# Design review: a nanobody against a DUF4189 protein

## The starting design and how it sits

The target is a DUF4189 domain-containing protein from Cyanobacteriota, possibly a single domain of it, and the binder is a nanobody of 122 residues. All structures and binding changes described here are computational predictions, and none has been confirmed by measurement.

Target sequence: MLQKLFSKWVVVTALTLPLFGSVHVAKAQNTYGATAYSPTSDATGISWDHATEKEALNAAVAACNQQSGGANDCEPLTSNSNNCGAIAVGKGGAGAGWGDDKAAAEAQALAGCSELEGGSCKIQLSACNN

Starting design: QVQLVESGGGVVQAGGSLRLSCAASGSSYRVLSMAWYRQAPGNVRRLVAAINFGDDSTNYEDSVRGRFTISRDNAENTVSLQMNSLKPEDTAIYYCNVKAFNPVLGFYVSSWGQGTQVTVSS

Predicted structure:
Amino acid sequence: MLQKLFSKWVVVTALTLPLFGSVHVAKAQNTYGATAYSPTSDATGISWDHATEKEALNAAVAACNQQSGGANDCEPLTSNSNNCGAIAVGKGGAGAGWGDDKAAAEAQALAGCSELEGGSCKIQLSACNN
Amino acid sequence: QVQLVESGGGVVQAGGSLRLSCAASGSSYRVLSMAWYRQAPGNVRRLVAAINFGDDSTNYEDSVRGRFTISRDNAENTVSLQMNSLKPEDTAIYYCNVKAFNPVLGFYVSSWGQGTQVTVSS
């Protein structure tokens, strides 16, 4: 029988590939979101996963203006980083907030809205940063 | 609770003046900005003047620039709109809006007042 067991040395080199596959990808910087509101139309906008607060604010305003029916008076209401944001609208205006998950952010937005006269508060938008 | 109290509306002849006032009340609120909007009959509500509480910068609608002045009063969280050289087209309901932050409860609001009527007769 001439079958030599060659495999015991060669197979080890193929397993060295895992040395290159182990990449710890850490998020090196914050991600930002924002909410925006049109006082005249009650339009809302939200943004998330932006690299800077300024980009997040601008994106929320742009999204809000697209929904404003030509009012184009949207302004940022709040911003948040590495978490979730939400906005609620009622008869007296808008409330916005943030939290560690959507439910927490929405609770903050409703709490703000409930401080306003007129009632009828409803969550309009919520989103989380990744 | 955030409350806005508007005052100073009324009826004046063209060329006259009025001063509107708006006070924002509510413990633990920090006012970020205040603004006056107006709604003429059959029209949408539009910005008239705004003031940022951080740097006192102001913004005006073109049709009121040079005639209207928004300013912060000495009273806390109060703004005024001085309206001079009033024209019939200035007739509207004037609404105060506040953007504020509650540092105790951690939320932001944009809140409306009830409005005050300004009527300018020819």
């Amino acid at each position: 029988m001439l079958q030599k067991l060659f495999s015991k040395w060669v197979v080890v080199t193929a397993l060295t590939l895992p040395l290159f596959g182990s990449v710890h990808v850490a998020k090196a910087q914050n991600t930002y979101g924002a909410t925006a509101y049109s006082p005249t139309s009650d339009a809302t906008g939200i943004s998330w996963d932006h690299a800077t607060e300024k980009e997040a604010l601008n994106a929320a305003v742009a999204a809000c203006n697209q929904q404003s029916g030509g009012a184009n008076d949207c302004e940022p209401l709040t911003s948040n980083s590495n978490n979730c944001g939400a906005i609620a609208v009622g008869k007296g205006g808008a409330g916005a907030g943030w939290g560690d998950d959507k439910a927490a952010a929405e609770a903050q937005a409703l709490a703000g809205c409930s401080e306003l006269e007129g009632g009828s508060c409803k969550i309009q938008l919520s989103a989380c940063n990744n | 609770q955030v409350q806005l109290v508007e005052s100073g509306g009324g009826v004046v002849q063209a060329g006259g003046s009025l001063r509107l006032s708006c006070a924002a009340s509510g413990s633990s609120y920090r006012v970020l900005s205040m603004a006056w909007y107006r709604q003429a009959p059959g029209n949408v509500r539009r910005l008239v003047a705004a003031i940022n509480f951080g740097d006192d910068s102001t913004n005006y609608e073109d049709s009121v620039r040079g005639r209207f002045t928004i300013s912060r009063d000495n009273a806390e969280n109060t703004v005024s709109l001085q309206m001079n050289s009033l024209k019939p087209e200035d007739t509207a309901i004037y609404y105060c809006n506040v953007k504020a932050f509650n540092p105790v409860l951690g939320f932001y609001v944009s809140s409306w007042g009830q409005g005050t009527q300004v009527t300018v007769s020819s």

Residues are numbered sequentially along each chain, without an antibody numbering scheme.

The binder's CDR3 runs along a target strand, with binder Y108 and S110 making backbone hydrogen bonds to target A96 and A94. Binder W112 extends the pairing to target G92. On one side, binder F107 and V109 rest against the target helix around G112. On the other, binder K99 forms a salt bridge with target E75 and a hydrogen bond to the backbone of target P76.

The framework also takes part. Binder Q1 and V2 hydrogen-bond to target E115, and binder Y37 lies against target P39 and T40. Each round makes its substitutions in the running best, initially this design, and is compared with it.

## CDR3 along the target's strands and helix

Round 1 introduces Y108N, and the predicted interaction with the target is strengthened. Like the tyrosine, the asparagine sits against target L77 and T78 and pairs with target A96 through its backbone. It also adds a hydrogen bond to the backbone of target L77. A compact side chain may suit this spot better than a large ring, with the new bond a possible help. Y108N is carried forward.

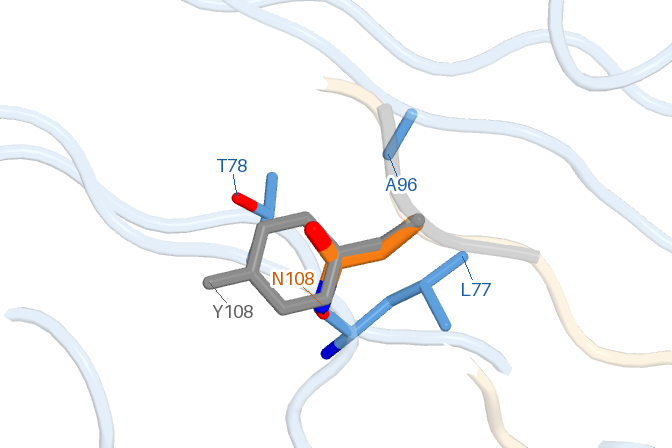
Y108N beside target L77, T78 and A96, with the old side chain in gray, the new one in orange and target residues in blue. Throughout, dashed lines are the polar contacts of just the one model drawn; the text goes by what most predictions agree on, which may be fewer bonds.

Round 2 tries N97D, and the modelled interaction suffers. Neither side chain has a steady contact with the target, but nearby binder K99 loses its hydrogen bond to target P76. The added negative charge may disturb the lysine or sit poorly near target E75. The substitution is dropped.

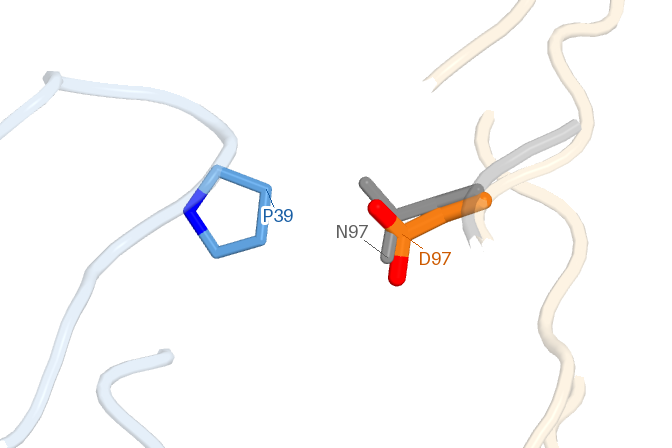
N97D shown with target P39.

When F107T is introduced in round 3, the complex is predicted to be about as tight as before. The phenylalanine covers target Q108, A111, G112 and E115 on the helix. Threonine keeps only the G112 contact and adds a hydrogen bond to the backbone of target A96. Meanwhile binder V2 meets target L116, and binder Y29 and L105 meet target E115. These gains may offset the loss of the ring. F107 stays.

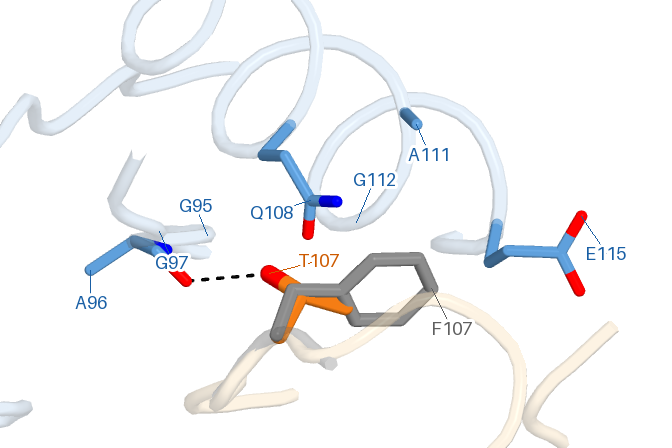
F107T between target G95, A96 and G97 and the helix residues Q108, A111, G112 and E115.

In the L105P variant of round 4, the computed interaction is preserved. The hydrogen bond from binder 105 to target Q108 uses the binder's backbone and survives. Proline also settles against that glutamine, while binder F107 loses contact with it. This looks like an even trade, and L105 is retained.

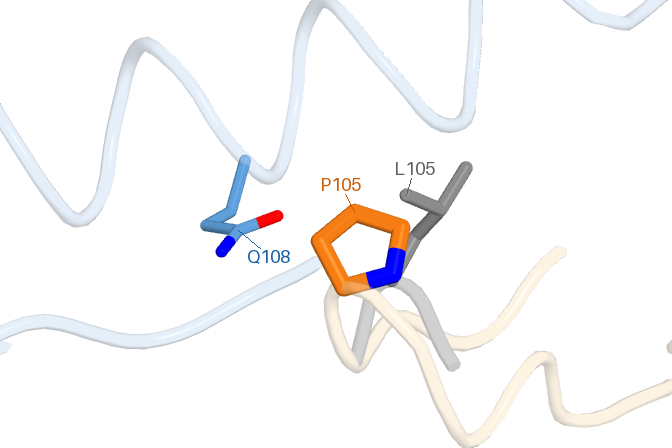
L105P next to target Q108.

Round 5 combines N108Y with S111W, and the predicted interaction suffers badly. The restored tyrosine touches target W98 as well as L77 and T78, but lacks the hydrogen bond to L77. Binder S111 only grazes target G92 and L116, whereas tryptophan presses against L116. Binder F107 also loses target Q108.

Round 1 already counts against the tyrosine. The larger drop here suggests that tryptophan adds a cost, perhaps through crowding, though it is not tested alone on the running best. Neither substitution is kept.

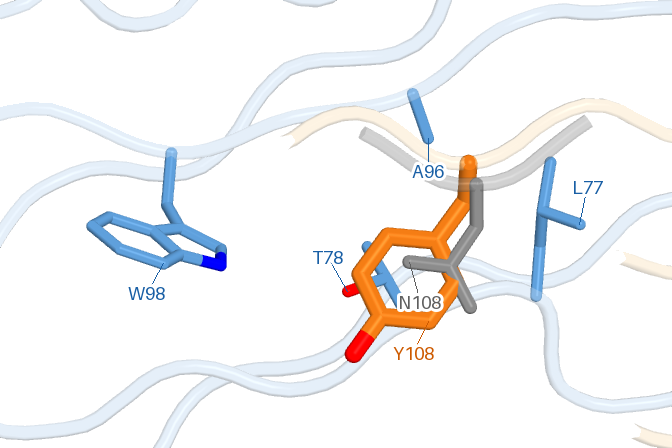
N108Y with target L77, T78, A96 and W98.

## CDR1 beside the target's helix

With Y29F in round 6, the modelled complex is essentially no different. The tyrosine only brushes target E115, and the phenylalanine rests more fully against it. The hydroxyl appears dispensable, and the closer contact brings no evident gain. Y29 remains.

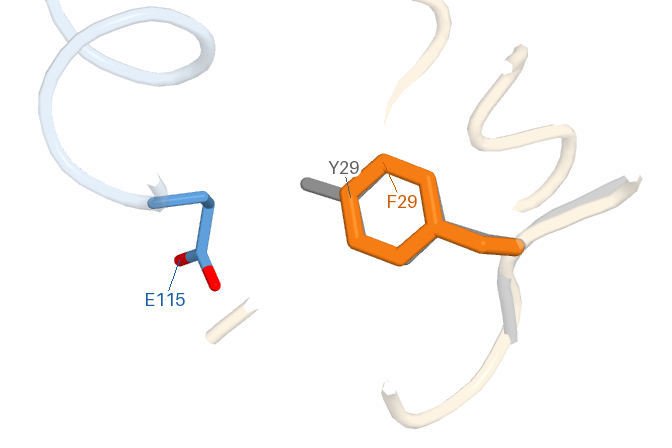
Y29F beside target E115.

## The target strand from E75 to T78

In round 7, K99N weakens the predicted interaction. Asparagine still hydrogen-bonds to target E75, but the salt bridge and the bond to the backbone of target P76 are gone. Binder N97 picks up a contact with target P39. A short, neutral amide apparently cannot replace the reach and charge of lysine, so K99 stays.

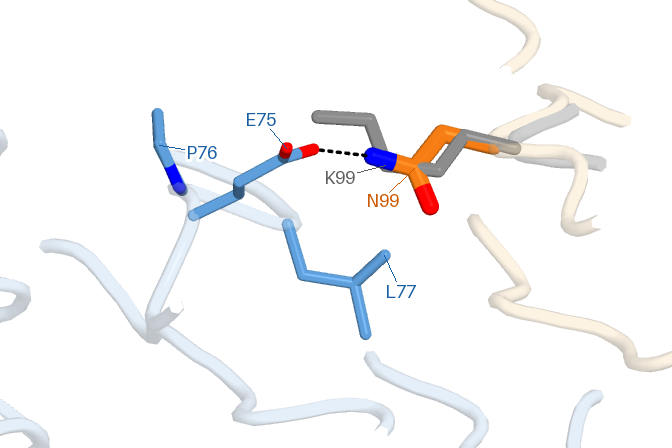
K99N facing target E75, P76 and L77.

Round 8 brings N108R, and the computed interaction suffers. Arginine keeps all the asparagine's contacts with target L77, T78 and A96, including the hydrogen bond to L77, so that bond alone does not make a good residue here. The loss appears at binder K99, which no longer bonds to target P76. A long, positive side chain near the lysine may displace it. N108 is retained.

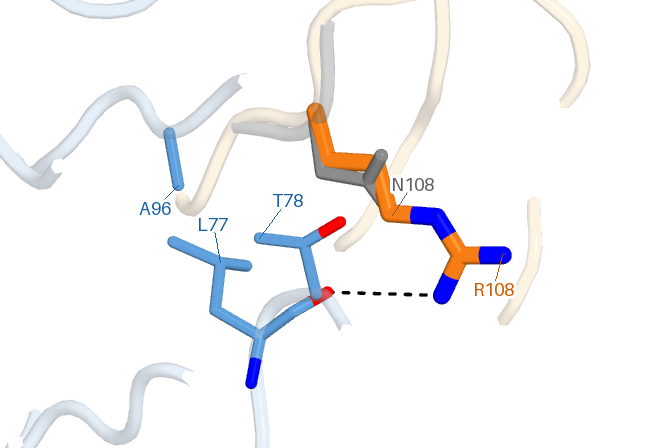
N108R against target L77, T78 and A96.

When S110W is introduced in round 9, the complex is predicted to be weaker. Serine touches target Y37 and pairs with target A94 through its backbone. Tryptophan keeps both and spreads onto target P39, E75 and L77. Binder K99 also gains contact with target L77, and binder N108 hydrogen-bonds to target T78.

These added contacts do not explain the decline. One possibility is that the bulky indole crowds the E75 region that the lysine uses. The substitution is discarded.

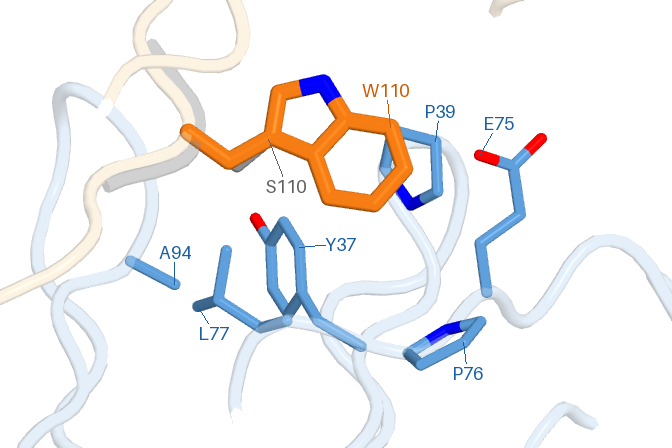
S110W among target Y37, P39, E75, P76, L77 and A94.

In the K99S variant of round 10, the modelled interaction is greatly weakened. Serine makes no steady target contact, so the links to target E75 and P76 both vanish, and the binder shifts to a different pose. Together with K99N, this suggests that the lysine helps hold the binder in position. K99 is kept.

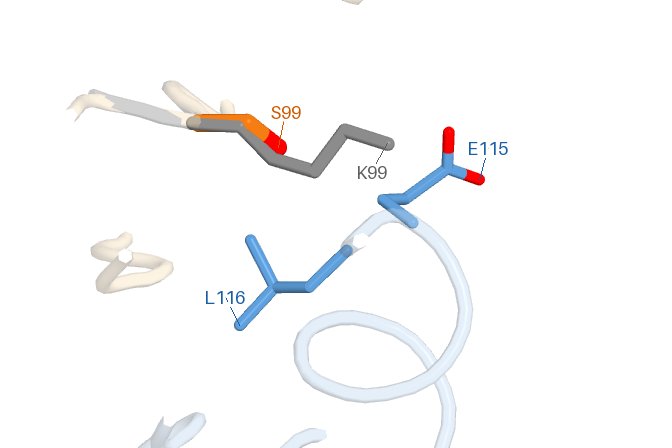
K99S, with the old binder laid onto the new pose and target E115 and L116 drawn.

## The paired stretch of CDR3

Round 11 tests S111A, and the predicted interaction benefits. Alanine, like serine, makes only glancing contact with target G92 and L116. The one new contact is a hydrogen bond from binder N108 to target T78, which also appears in the unfavorable S110W variant, so the contacts give no clear explanation. A small nonpolar group may simply sit more comfortably near the leucine. S111A joins Y108N in the running best.

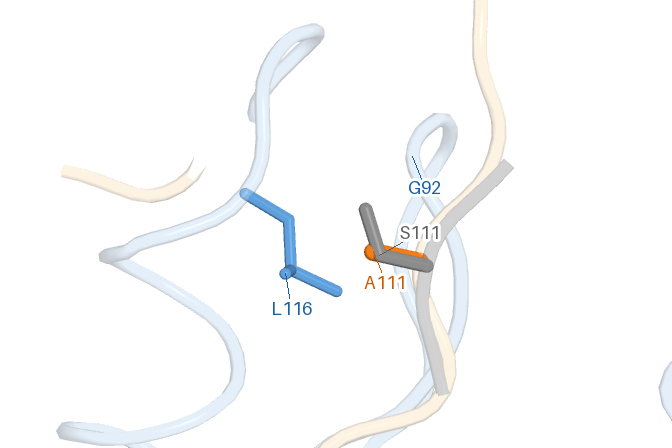
S111A near target G92 and L116.

When S110R is introduced in round 12, the computed complex is about as tight as the running best. Arginine keeps the contact with target Y37 and the backbone pairing with target A94, and forms a salt bridge with target E75. Binder K99 loses its own bridge to E75 and gains contact with target L77. The glutamate seems merely to change partners, which would explain the lack of gain. S110R is not adopted.

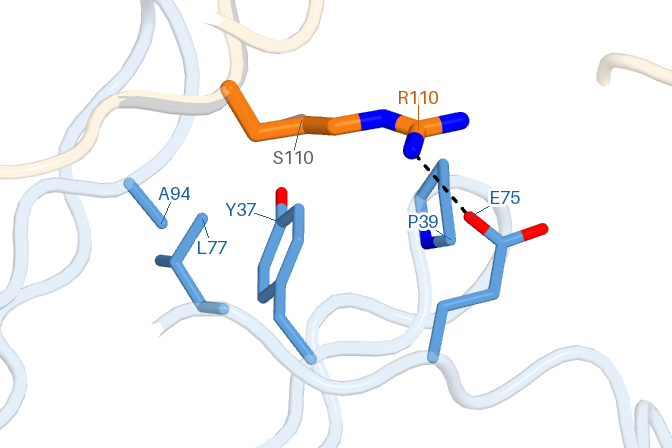
S110R with target Y37, P39, E75, L77 and A94.

Round 13 pairs G106D with S110F, and the predicted interaction is strengthened. Binder G106 hardly reaches target W98 and Q108. Aspartate rests against both and adds a backbone hydrogen bond with W98, extending the pairing. Phenylalanine at binder 110 keeps the bond to target A94 and covers target Y37 and P39, without reaching E75 as tryptophan does.

Binder K99 gains contact with target L77, while the hydrogen bonds from binder L105 to target Q108 and from binder N108 to target T78 are lost. The longer pairing and the ring's fit are both plausible sources of the gain, but neither substitution is tested alone. Both are carried forward.

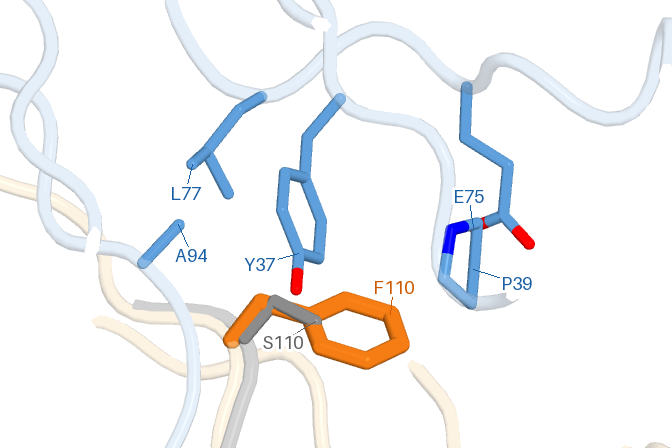
S110F with target Y37, P39, E75, L77 and A94.

In round 14, V109L leaves the modelled interaction largely unaffected. Valine touches target G112 and L116, while leucine keeps only L116. Binder D106 gains a hydrogen bond from its backbone to target Q108. Either aliphatic side chain seems to serve against the helix, and V109 stays.

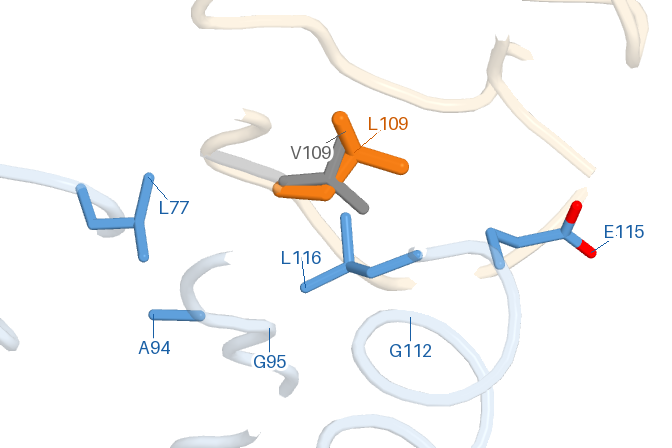
V109L among target L77, A94, G95, G112, E115 and L116.

With N108V in round 15, the complex is predicted to be much the same. Valine keeps the contacts with target L77 and T78 and the pairing with A96, but loses the hydrogen bond to L77. Binder D106 loses its backbone bond to target W98, and both D106 and F107 stop resting against target Q108. In exchange, binder F101 meets target W98 and binder L105 regains its bond to Q108.

Since valine matches asparagine while tyrosine and arginine fall short, compact size probably matters more here than the hydrogen bond. N108 remains.

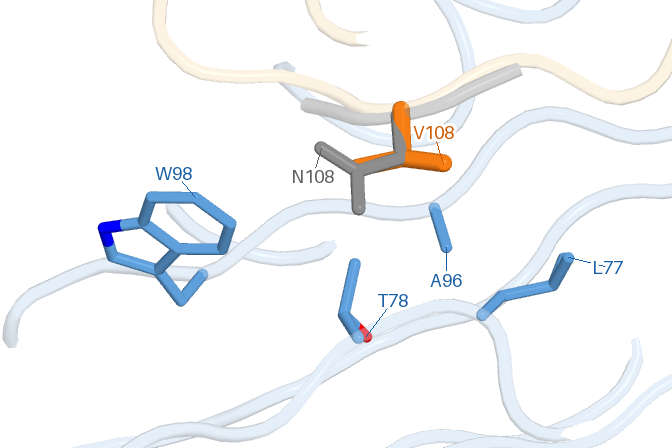
N108V beside target L77, T78, A96 and W98.

## The resulting interface

The best design overall comes from round 13 and carries G106D, Y108N, S110F and S111A. It is predicted to bind far better than the starting design, and its interface is modelled with confidence.

Final design: QVQLVESGGGVVQAGGSLRLSCAASGSSYRVLSMAWYRQAPGNVRRLVAAINFGDDSTNYEDSVRGRFTISRDNAENTVSLQMNSLKPEDTAIYYCNVKAFNPVLDFNVFAWGQGTQVTVSS

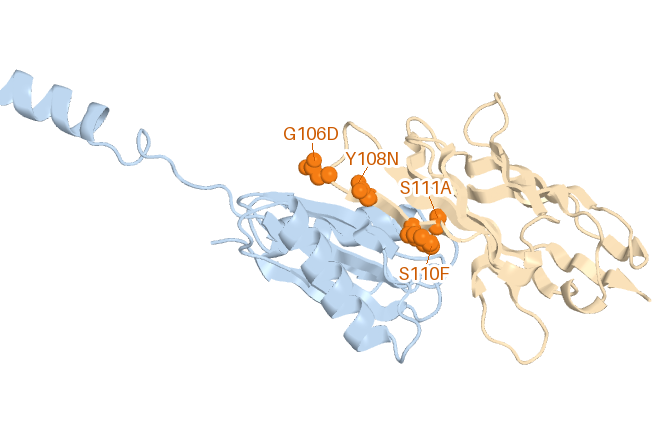
The whole final complex, with the target in pale blue, the binder in pale orange and the side chains that differ from the start as orange spheres.

## What this target wants from a binder

The predictions favor a CDR3 that pairs along the target's backbone, with binder 106, 108, 110 and 112 bonding to target W98, A96, A94 and G92. They also favor a long, positive side chain at binder 99 that reaches target E75 and P76. Both shorter, neutral replacements for that lysine lower predicted binding.

Binder 108 does best with a compact residue, asparagine or valine, against target L77 and T78. At binder 111, the preference is for small, nonpolar alanine. Phenylalanine at binder 110, over target Y37 and P39, is favored together with aspartate at 106, though their separate contributions are unknown. The helix side is more forgiving, tolerating the substitutions tried at binder 29, 105, 107 and 109.

The models argue against aspartate at binder 97, tyrosine or arginine at 108, and tryptophan at 110 and probably 111. A second positive charge aimed at target E75 brings no predicted gain, and extra contacts alone are a poor guide to a better design.